Scientist: The target is a STAS/SEC14 domain-containing protein from Flavobacteriaceae.

Its sequence is: MAKTITSHFPGVLEVKDFYQNDAADVYLYEKFAVVEVKEGQTLSYVNGFTLLVKGLKINGAKPWIYISNRVNSYSVVPTDYKYLNKVPTLKGLAIVSAEKSELNNAHLEKAFFKKPFKIVDSLDSALAWGTEILAESKQ

The starting minibinder is: SLSEEELKRAVEKSLEALERLKKRAEEKGDKLNYAISTGAIPFLEAIKNNVKAVRIRLNFILSIIKDLEEELN

All structures and binding outcomes here are computed predictions, not measurements.

The first candidate is A46E, on the binder's second helix. What happens?

Colleague: The alanine only grazes target V46. The calculation strongly disfavors glutamate and gives no reliable pose. Possibly this interface cannot absorb a larger, charged residue there.

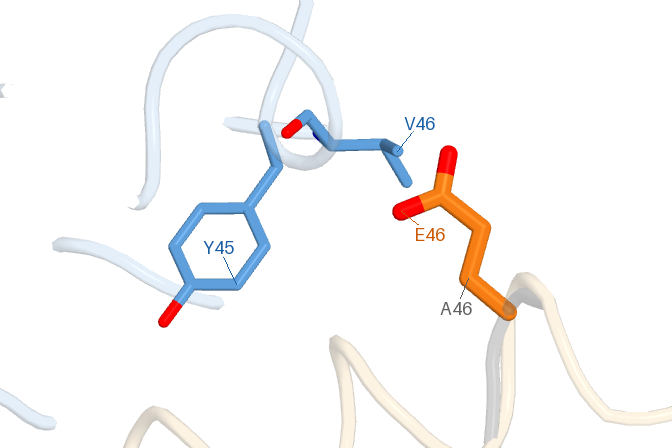
A46E overlaid on the earlier pose, with the old side chain gray, the new one orange, and target Y45 and V46 blue. These views use one predicted model apiece and draw its polar contacts as dashes; the text follows the consensus of the predictions, so the two can differ.

Scientist: What about R57I, on the binder's third helix?

Colleague: That arginine rests against target V46. Isoleucine is heavily disfavored, and the binder's placement becomes uncertain. Although hydrophobic, it may lack the reach of arginine's long chain.

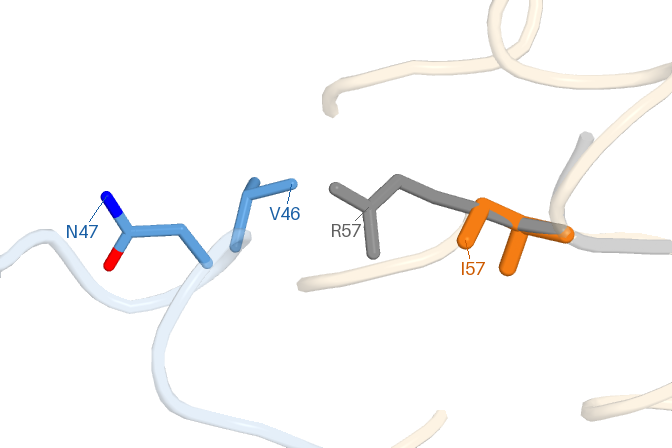
R57I overlaid on the earlier pose, beside target V46 and N47.

Scientist: And R57V, replacing the same contact with target V46?

Colleague: It too is strongly disfavored, with no dependable pose. Both replacements are short, branched and uncharged, so length, charge or helix stability could be responsible.

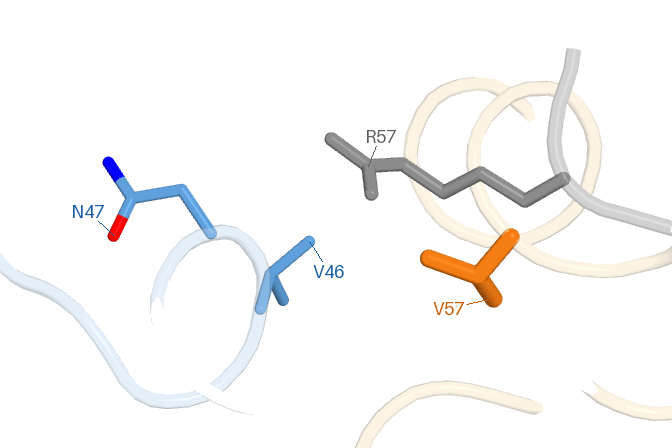
R57V with target V46 and N47.

Scientist: How does P42A fare, in the second helix?

Colleague: The proline lies against target Y83. The calculation disfavors alanine and cannot place the binder with confidence. Proline rings often stack on aromatic rings, which a methyl group may imitate poorly.

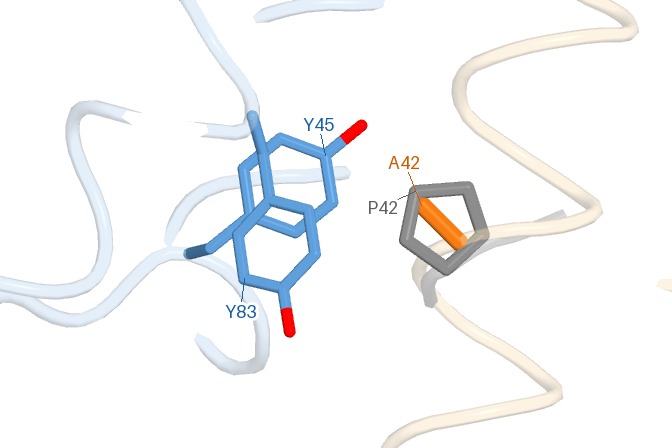
P42A with target Y45 and Y83.

Scientist: Next door, what does F43D do?

Colleague: The phenylalanine sits among target Y45, V46 and F49. Aspartate is disfavored by a wide margin, and no clear pose emerges. It probably removes nonpolar packing while putting a charge where water is scarce.

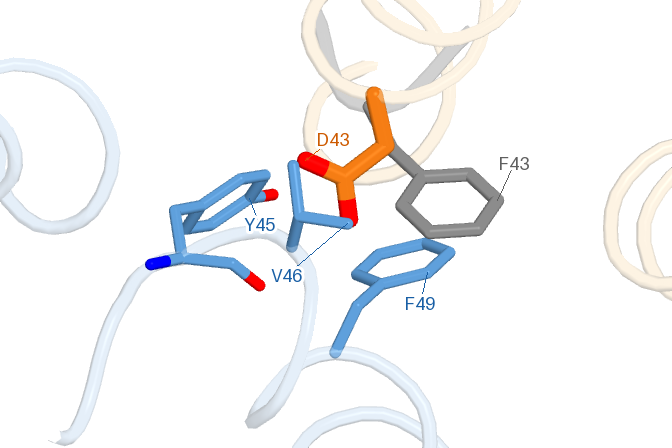
F43D overlaid on the earlier pose, with target Y45, V46 and F49.

Scientist: What about F60Y, in the third helix?

Colleague: This phenylalanine touches target F49, T50 and V53. The calculation favors tyrosine, so F60Y is carried forward in the best design so far. The ring keeps F49 and T50 but leaves V53. Its hydroxyl might suit a partly exposed site, though the contacts don't explain the gain.

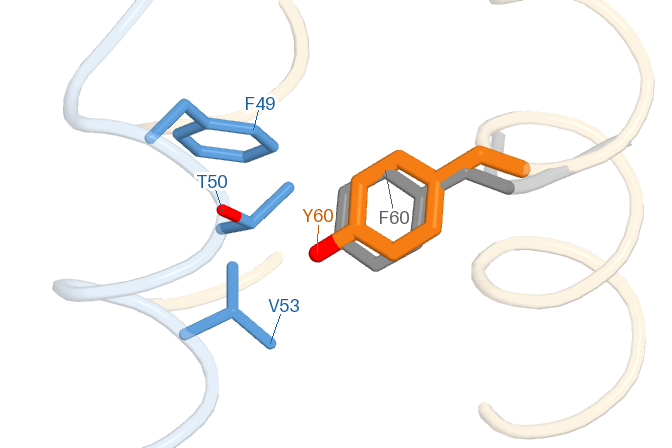
F60Y with target F49, T50 and V53.

Scientist: With F60Y in place, how does A46E do?

Colleague: The alanine still just brushes target V46. Glutamate is again strongly disfavored, without a trustworthy pose. Target D80 lies in the vicinity, so charge repulsion might contribute.

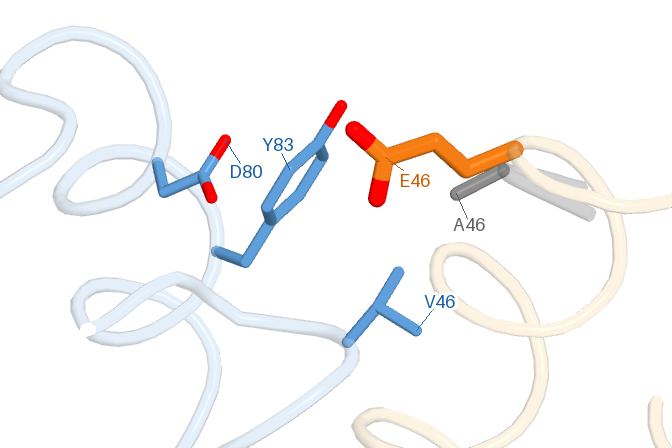
A46E overlaid on the earlier pose, near target V46, D80 and Y83.

Scientist: And L32R, near the start of the second helix?

Colleague: The leucine leans on target L56 and G60. Arginine comes out disfavored. It keeps those contacts and adds target K57, while binder A35 and I36 gain contact with L56. The added packing may not repay the cost of a positive charge beside a leucine and a lysine.

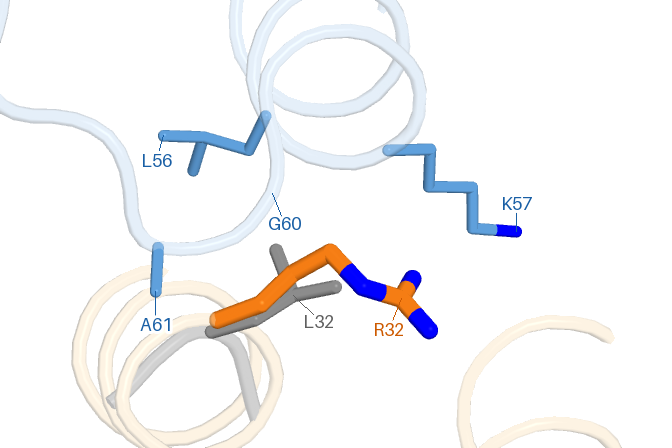
L32R with target L56, K57, G60 and A61.

Scientist: What does I64W do in the third helix?

Colleague: The isoleucine meets target F49. The calculation sharply disfavors tryptophan. It covers target F49, T50 and V53, but binder Y60 loses its contact with F49, suggesting that the bulky ring crowds a useful neighbor.

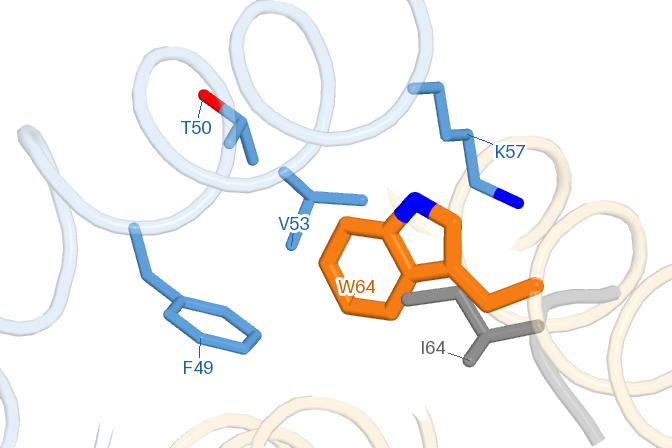
I64W with target F49, T50, V53 and K57.

Scientist: How about N50S, in a binder loop?

Colleague: The asparagine makes no lasting contact with the target. Serine is strongly disfavored, leaving the pose unresolved. Interface contacts don't explain this; the asparagine may shape the turn between the second and third helices.

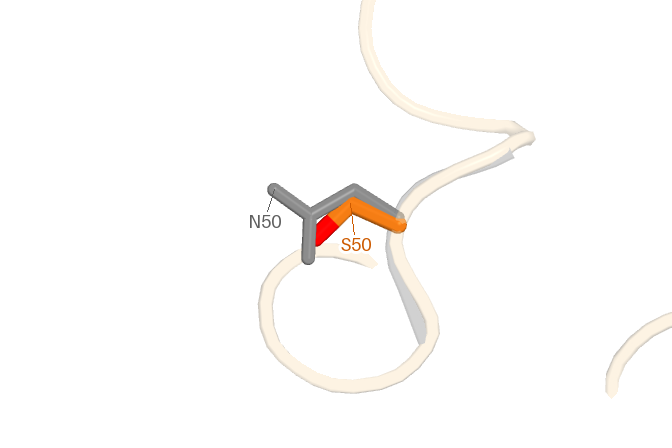
N50S overlaid on the earlier pose, with no target residue near enough to draw.

Scientist: What happens with G39V, midway along the second helix?

Colleague: The glycine makes a backbone hydrogen bond to target Y45. Valine is strongly favored, and the best design so far becomes G39V+F60Y. The hydrogen bond stays, and the new side chain nestles against target F49, L52, L56 and V87, although binder A40 loses touch with F49. Valine probably fills a hydrophobic hollow that glycine leaves empty.

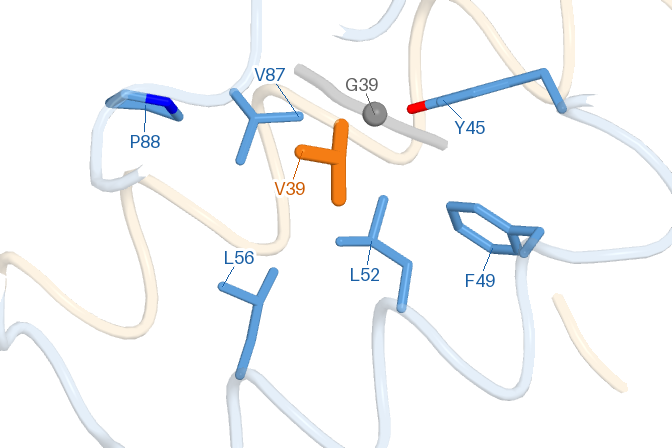
G39V with target Y45, F49, L52, L56 and V87.

Scientist: What does A46E do on that background?

Colleague: The alanine now rests on target Y83. The calculation is about indifferent to the change, so alanine stays. Glutamate touches target V46 and Y83 and hydrogen bonds to Y83, but sits near the negative D80. These effects may cancel, and binder V39 may anchor the helix well enough to tolerate a previously costly change.

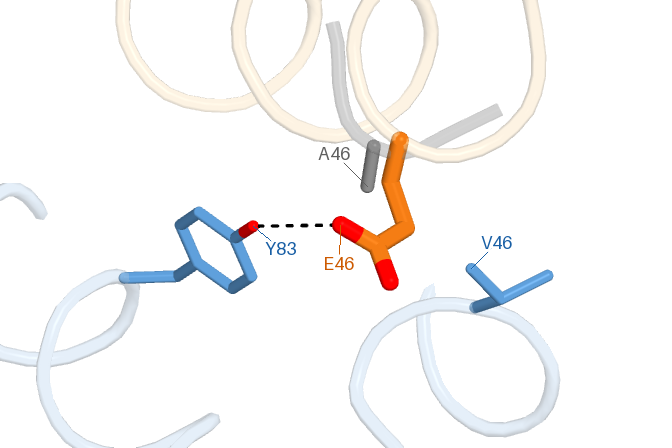
A46E with target V46 and Y83.

Scientist: And V39F?

Colleague: The valine contacts target F49, L52, L56 and V87, with its backbone bonded to Y45. Phenylalanine is heavily disfavored, and no convincing pose remains. The ring is probably too large for the hollow.

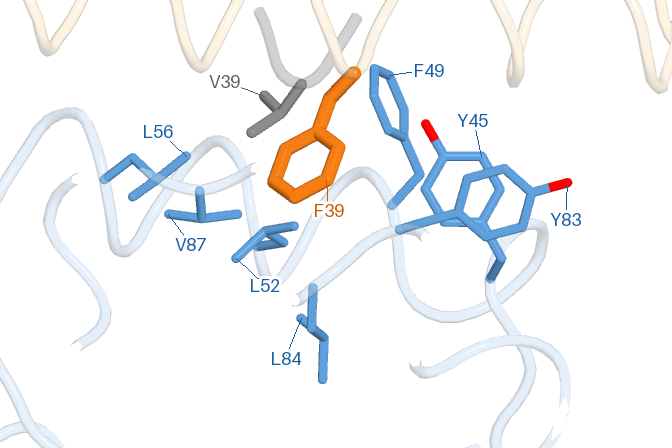
V39F with target Y45, F49, L52, L56 and V87.

Scientist: What about A35V, a helical turn earlier?

Colleague: The alanine sits against target P88. The calculation strongly disfavors valine and settles on no reliable placement. The helix may pass too close to the target here for a branched side chain.

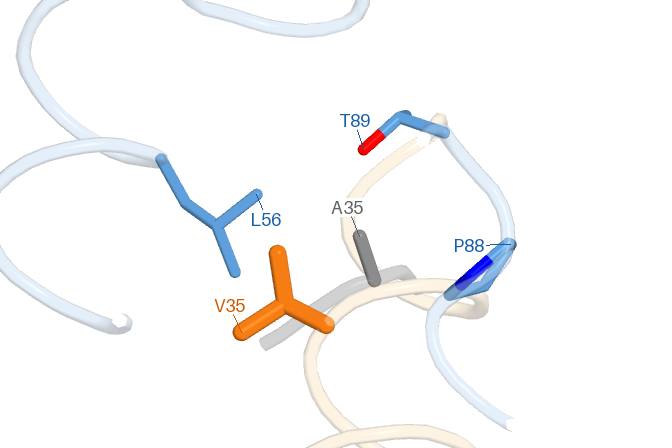
A35V overlaid on the earlier pose, with target L56, P88 and T89.

Scientist: How does D67E fare, in the third helix?

Colleague: The aspartate forms a salt bridge with target K57. Glutamate is neither clearly favored nor disfavored, so aspartate is kept. The bridge persists, suggesting that either length can deliver the charge.

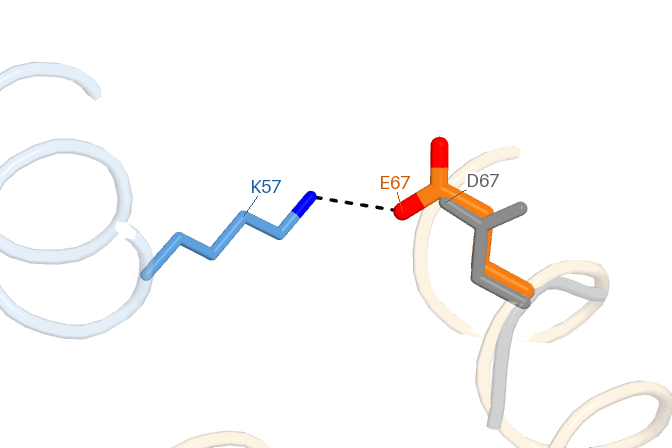
D67E with target K57.

Scientist: What does V39M do?

Colleague: Valine occupies the hollow lined by target F49, L52, L56 and V87. Methionine is disfavored by the calculation. It keeps the backbone hydrogen bond and most of the packing, but trades contact with target L56 for Y45. A long, flexible chain may fit less snugly than compact valine.

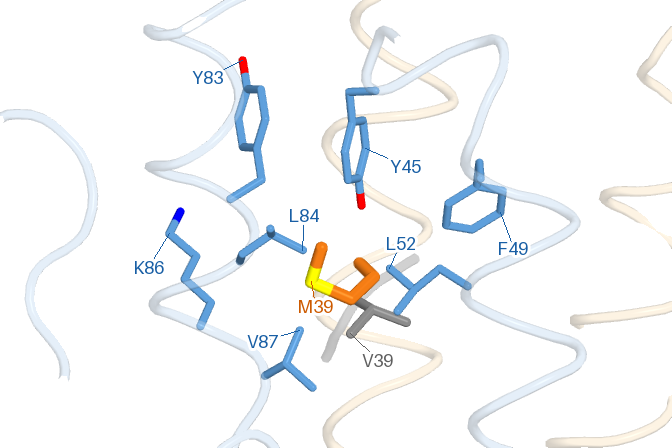
V39M with target Y45, F49, L52 and V87.

Scientist: And V39Y, replacing the valine in that same hollow?

Colleague: The calculation disfavors it greatly, and the pose is uncertain. As with phenylalanine, bulk is the likely problem, and burying a hydroxyl could add to the cost.

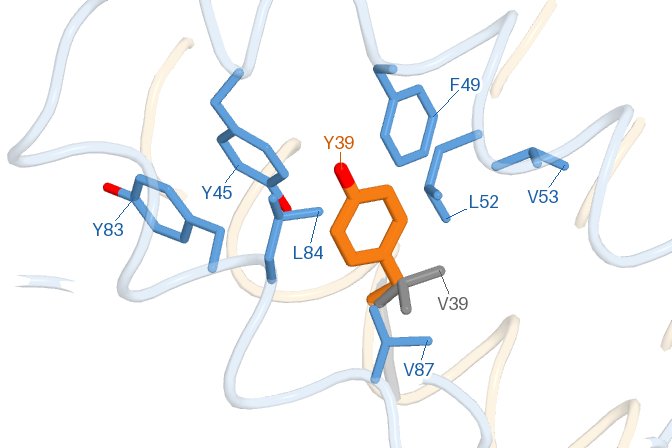
V39Y with target Y45, F49, L52, Y83 and V87.

Scientist: Which design is best overall?

Colleague: G39V+F60Y, which is strongly favored over the start and has a confidently predicted interface.

Its sequence is: SLSEEELKRAVEKSLEALERLKKRAEEKGDKLNYAISTVAIPFLEAIKNNVKAVRIRLNYILSIIKDLEEELN

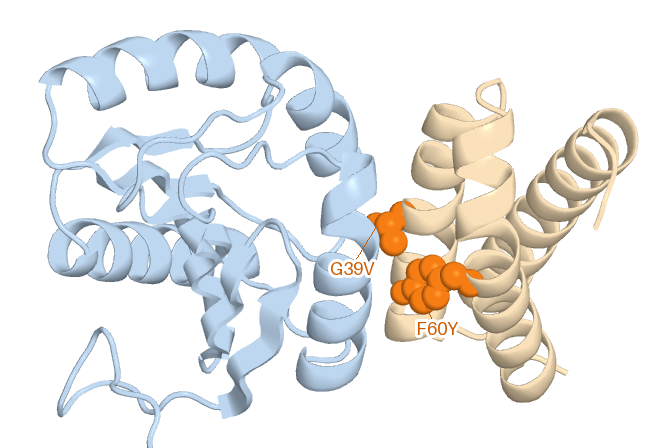
The final complex, with the target pale blue, the binder pale orange, and the G39V and F60Y side chains as orange spheres.

Scientist: So what does this target want from a binder?

Colleague: The predictions favor a closely fitted, mostly hydrophobic face on the binder's second and third helices. The largest gain comes at binder position 39, where valine reaches target F49, L52, L56 and V87. Glycine seems too small there, methionine a poorer fit, and aromatic rings too large.

Around it, they favor an aromatic binder F43 against target Y45, V46 and F49, proline at 42 against target Y83, and tyrosine at 60 against target F49 and T50. They also prefer the long binder R57 beside target V46 and the nonpolar L32 beside target L56. Either acidic residue at binder position 67 can pair with target K57.

The predictions argue against extra bulk at binder A35 and I64, and against arginine at 32 or aspartate at 43. Glutamate at binder position 46 is tolerated only in the design carrying V39, and brings no gain. They also favor keeping the binder's loop residue N50, even though it makes no steady contact with the target.